# Interface review of a minibinder against the CcdB toxin

Target, toxin CcdB from Burkholderiales: MARFDLYLNPNEDSRNSTPYVVDVQSDHVGSLPTRVVIPLRRSNLLGYTGAPSDLLPSFVIDGEDCFLDTPAMAAVPAGVLGKRIGSLGEFRGLIADARDRLFGGY

Starting binder, 74 residues: MRELSEEEKEKVREKVKKLIDESAEIFELFKKGKFKSNDEFIEELRKVALRKEKVQEEYPKYFAIYYYELLLGQ

Computed backbone of the complex, before any changes:
Amino acid sequence: MARFDLYLNPNEDSRNSTPYVVDVQSDHVGSLPTRVVIPLRRSNLLGYTGAPSDLLPSFVIDGEDCFLDTPAMAAVPAGVLGKRIGSLGEFRGLIADARDRLFGGY
Amino acid sequence: MRELSEEEKEKVREKVKKLIDESAEIFELFKKGKFKSNDEFIEELRKVALRKEKVQEEYPKYFAIYYYELLLGQ
């Protein structure tokens, strides 16, 4: 598994609201018991207002409008991540900026 | 790394659940237009995220188990 690999949410109970997760763990970290992921949630959870795109950037994945739920970033057990279904590697700058917005103080 | 007692595990699970519930409430308030600005919304999410980091650092194994169970199971 590599940084910015995209996975179907392994938990069937939440796939309707949270269809995907993206791996943001550093590639230089070897076999760890956990991986740091950020959930991708369906944009309808934001209502009509839309969210601050600097913290919660939007993506269209397999025809679904999703947003990166950056504050929900956390480690999960590595063994729960299934097969890679794609990558958000081309958006690594956008994802890094979102993490900086949360913890960078601006 | 010592194994937690069942009581200690339940306390960690309750901490993780509380963090998830607080974040969900903040999103509901945002959806209802209850924040004056995006900066106010982001600051409330940041406060929860910082507390989440502290719990994760203190209980990394059980935080990961319960976070997977509780967040991704919602």

The binder's second helix lies along target Pro52, Pro71 and Arg101 to Phe103. Its first helix meets the region around target Leu46, and its third helix and tail run past target Ala72 to Val80 toward Pro10. All structures and outcomes here are computed, and none comes from an experiment.

Each variant is compared with the parent, the best design so far. Mutations are always in the binder.

## The central helix and its neighbors

Variant 1 combines Lys52→Arg and Ala64→Glu. Lys52 hydrogen-bonds to the backbone of target Met73, and Ala64 rests on target Val76 and Pro77. The complex is likely no tighter or looser than the parent's. Arg52 keeps its bond and adds one to target Pro71, while Glu64 extends to target Thr34 and Ala75. Lost contacts from binder Gln56 and Tyr68 may offset these gains.

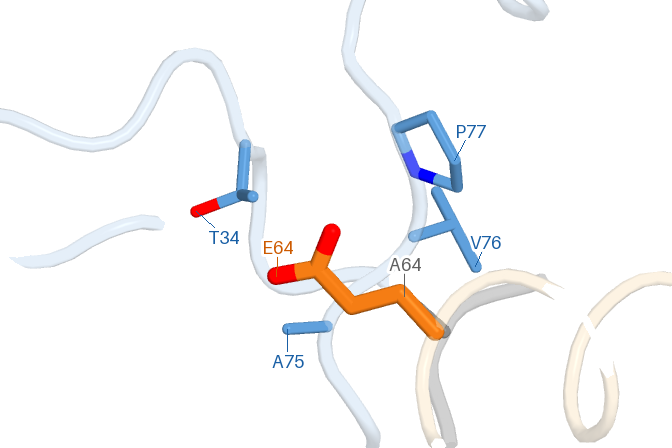
Ala64→Glu beside target Thr34, Ala75, Val76 and Pro77, with the old side chain gray, the new one orange and target residues blue. The close-ups each come from a single predicted structure, whose polar contacts are dashed; a bond that most other predictions lack is treated as absent in the text.

Variant 2 carries Asp39→Asn and Arg46→Gln. Asp39 forms a salt bridge with target Arg101, and Arg46 lies against target Leu102 and bonds to its backbone. The pair is expected to leave binding as is. Asn39 only grazes Arg101, but Gln46 bonds to the backbone of both target residues, perhaps making up for the salt bridge.

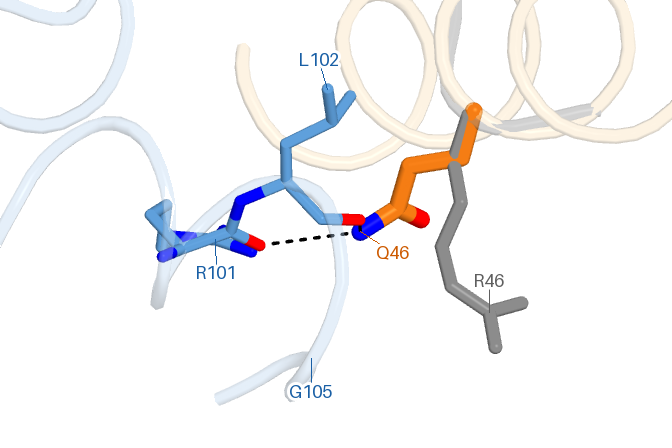
Arg46→Gln with target Arg101, Leu102 and Gly105.

Variant 3 alters the same two contacts with Asp39→Ile and Arg46→Ala. Predicted affinity is sharply reduced, and no reliable bound structure emerges. Neither new side chain can form hydrogen bonds, so this end of the helix probably loses its polar hold.

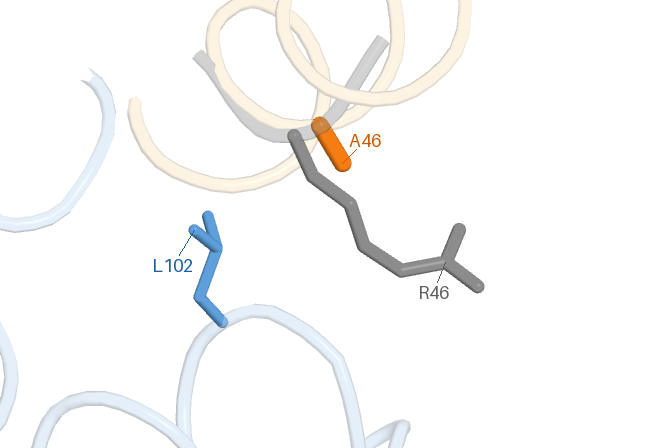
Arg46→Ala near target Leu102, laid onto the parent's pose.

Variant 4 makes Asn38→Phe, where Asn38 sits against target Pro52. The complex is likely much looser than the parent's, and the binder's placement becomes uncertain. Aromatic rings often stack well on proline, but there may be too little room here.

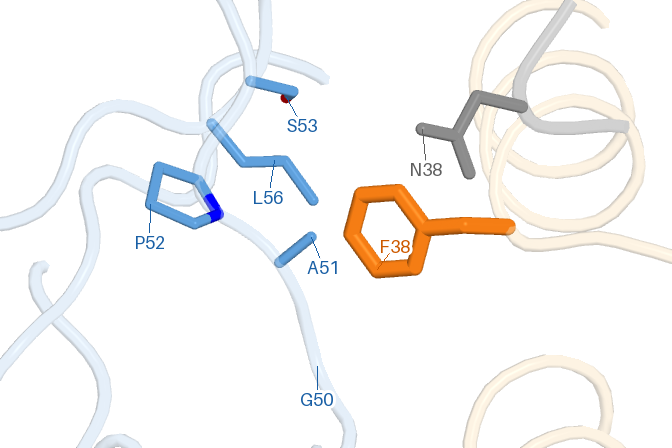
Asn38→Phe among target Gly50, Ala51, Pro52, Ser53 and Leu56.

Variant 5, Lys52→His, replaces the donor to the backbone of target Met73. It is expected to weaken binding greatly and gives no dependable pose. Histidine is shorter and stiffer than lysine or arginine, and plausibly cannot reach the carbonyl.

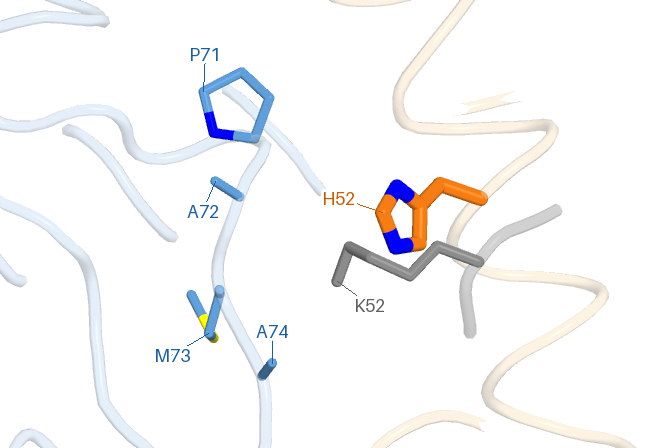
Lys52→His beside target Pro71 through Ala74.

## The face around target Pro71 and Ala74

Variant 6 pairs Leu45→Tyr with Phe63→Trp. Leu45 leans on target Pro71, while Phe63 just brushes target Ala74. Predicted affinity is reduced, with no well-defined complex. Both side chains grow, so crowding is plausible, though either could be responsible.

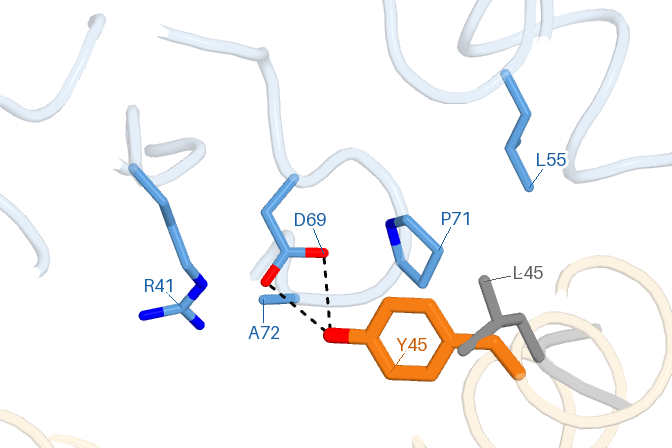
Leu45→Tyr near target Arg41, Leu55, Asp69, Pro71 and Ala72.

Variant 7 combines Arg46→Ala with Leu72→Gln. Arg46 holds target Leu102, and Leu72 touches target Asn9 and bonds through its backbone to target Ser14. The complex is likely far looser, and its geometry is unresolved. Ala46 now appears in two large losses, which casts suspicion on it without isolating it.

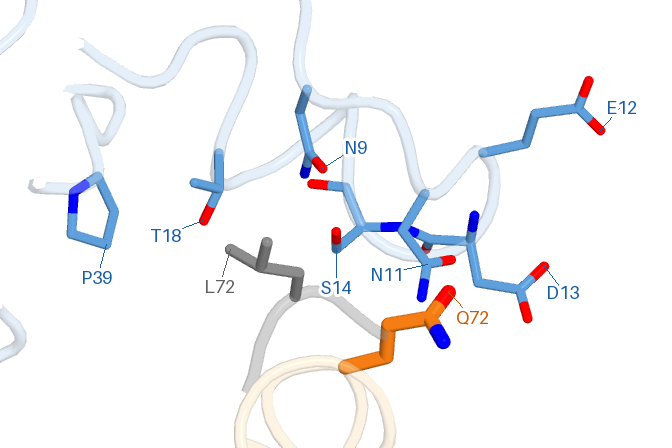
Leu72→Gln near target Asn9, Asn11, Ser14 and Pro39, laid onto the parent's pose.

Variant 8 carries Tyr67→Trp and Tyr68→Phe. Tyr67 covers target Ala72 and Ala74 and bonds to the Ala72 backbone, while Tyr68 contacts target Pro10, Val76, Pro77 and Val80. Binding is expected to stay about the same. Trp67 still covers both alanines without the bond, and Phe68 retains Pro10 and Val80. Ring packing seems to matter more than the hydroxyls.

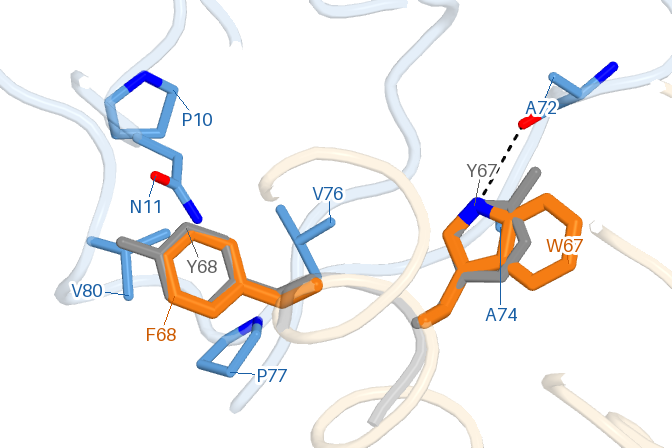
Tyr67→Trp and Tyr68→Phe with target Pro10, Ala72, Ala74, Val76 and Val80.

Variant 9 joins Lys52→Gly to Tyr67→Trp, replacing the donors to target Met73 and Ala72. Predicted affinity falls, and the binder has no trustworthy placement. Since Trp67 is tolerated in variant 8, glycine is the likelier cause: it removes a bonding side chain and tends to destabilize helices.

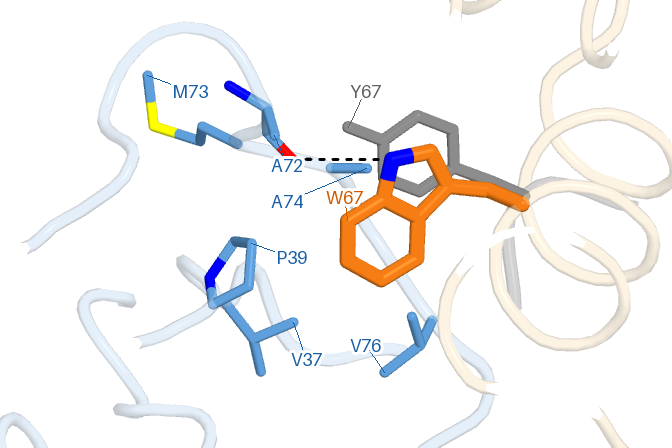
Tyr67→Trp near target Val37, Pro39, Ala72, Met73 and Ala74.

## The edge at target Pro52 and Arg101

Variant 10 makes Asn38→Asp and Asp39→Glu, at the contacts with target Pro52 and Arg101 respectively. The complex is likely tighter, and this becomes the parent. Both contacts persist, and binder Lys52 gains a bond to the backbone of target Pro71. The helix may seat differently, but neither mutation can be credited alone.

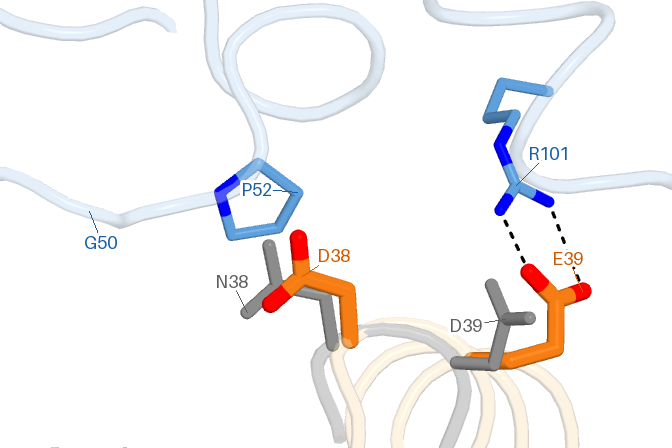
Asn38→Asp and Asp39→Glu with target Gly50, Pro52 and Arg101.

Variant 11 combines Glu39→Val and Ala49→Val. Glu39 pairs with target Arg101, and Ala49 nestles against target Leu102 and Phe103. The mutations are expected to weaken binding. Val39 hardly reaches Arg101. Val49 adds target Pro71, but binder Arg46 and Leu50 lose their packing on Leu102 and Phe103. The lost charge, the added bulk or valine's poor fit to helices could each contribute.

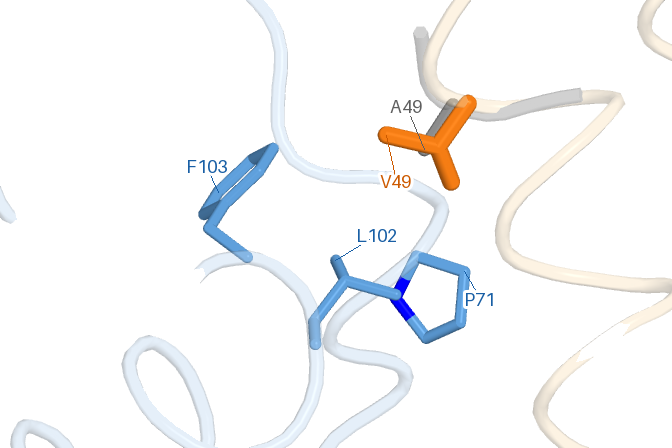
Ala49→Val between target Pro71, Leu102 and Phe103.

## The first helix and the contacts along the second

Variant 12 carries Ser23→Thr and Phe27→Met. Ser23 has no stable target contact, whereas Phe27 presses on target Leu46, Leu56 and Phe67. Predicted affinity improves, making this the parent. Thr23 only skims target Pro71, and Met27 lightly meets target Tyr48, Leu56 and Asp69. Small contacts come and go elsewhere, without clearly explaining the gain.

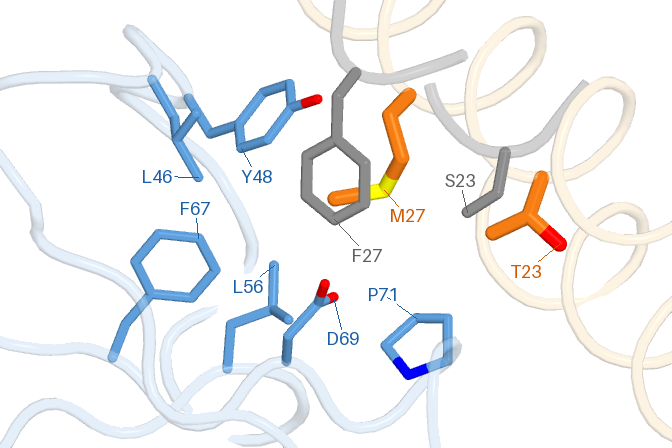
Ser23→Thr and Phe27→Met near target Leu46, Tyr48, Leu56, Phe67, Asp69 and Pro71.

Variant 13 is Lys52→Ala. In this parent, Lys52 bonds to the backbone of target Pro71 and Met73 and lies against target Ala74. The complex is likely much looser. Ala52 makes no lasting contact, and binder Ala64 loses target Thr34. Alanine suits a helix, so the missing side-chain interactions are the probable cause.

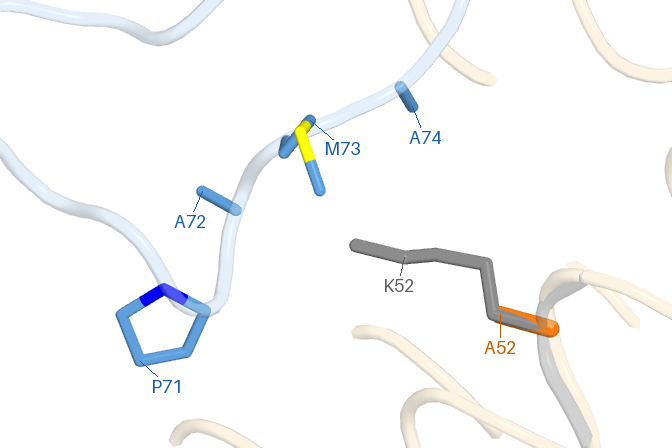
Lys52→Ala beside target Pro71 through Ala74.

Variant 14, Glu39→Asp, shortens the partner of target Arg101. It is expected to make little difference to binding. The salt bridge survives, suggesting that the flexible arginine accommodates either acid. Glu39 stays in the parent.

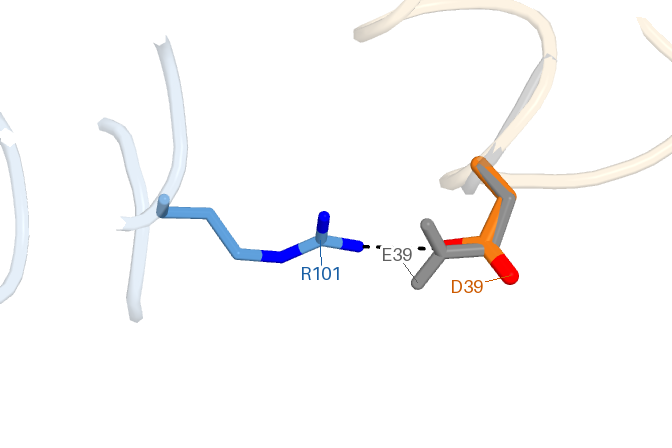
Glu39→Asp facing target Arg101.

Variant 15 combines Met1→Glu with Asp38→Asn. Met1 has no regular target contact, and Asp38 rests on target Pro52. Predicted affinity rises, and both mutations are kept. Glu1 also stays clear of the target, Asn38 retains Pro52, and binder Lys52 loses its packing on target Ala74. These contacts do not account for the improvement.

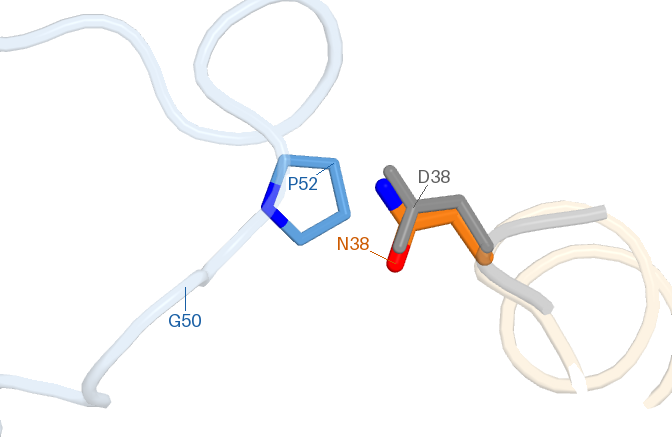
Asp38→Asn beside target Gly50 and Pro52.

## The tail

Variant 16 is Leu71→Gly. Leu71 makes only glancing contact with target Pro39, Arg41 and Ala72. The complex is likely tighter, and the mutation is kept. The Gly71 backbone bonds to target Ser14, binder Leu72 trades its Ser14 bond for one to target Arg41, and binder Tyr68 gains a backbone bond to target Asn11. Glycine's flexibility probably lets the tail settle into this arrangement.

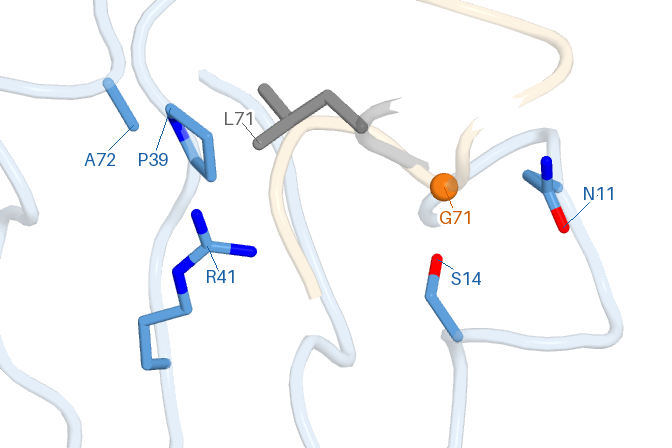
Leu71→Gly near target Asn11, Ser14, Pro39, Arg41 and Ala72.

## What the site asks of a binder

Variant 16 is the best design overall, predicted to bind far better than the start and with a confidently modelled interface. It carries Met1→Glu, Ser23→Thr, Phe27→Met, Asp39→Glu and Leu71→Gly, with position 38 back at asparagine.

Final binder: ERELSEEEKEKVREKVKKLIDETAEIMELFKKGKFKSNEEFIEELRKVALRKEKVQEEYPKYFAIYYYELGLGQ

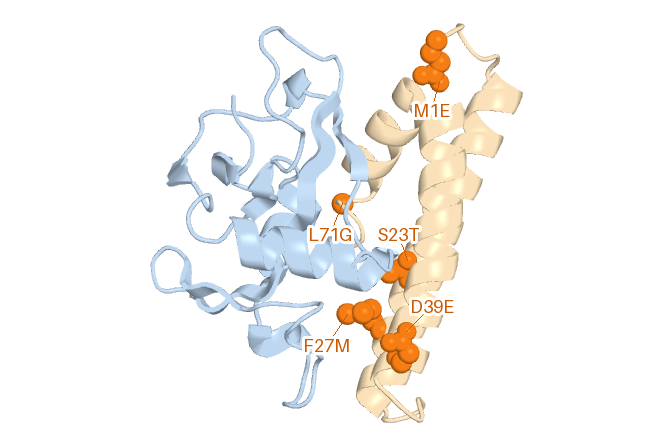
The final complex, with the target pale blue, the binder pale orange and side chains that differ from the start as orange spheres.

The predictions most clearly favor a long hydrogen-bond donor at binder position 52, lysine or possibly arginine, reaching the backbone of target Pro71 and Met73. They also favor a donor at 46, arginine or glutamine, for the backbone of target Arg101 and Leu102. Either acid at 39 pairs with Arg101, although asparagine is tolerated alongside Gln46.

For packing, they favor a small polar residue at 38 against target Pro52, with Leu45 and Ala49 retained against target Pro71 and Phe103 respectively. Aromatic rings at 67 and 68 cover target Ala74, Pro10 and Val80, while position 27 need not be aromatic. Glycine at 71 suits the tail's backbone bonding.

The predictions argue against histidine or a very short residue at 52, and against phenylalanine at 38. Alanine at 46, branched hydrophobic residues at 39, extra bulk at 45, 49 or 63, and glutamine at 72 also warrant caution, though each appears only in paired mutations.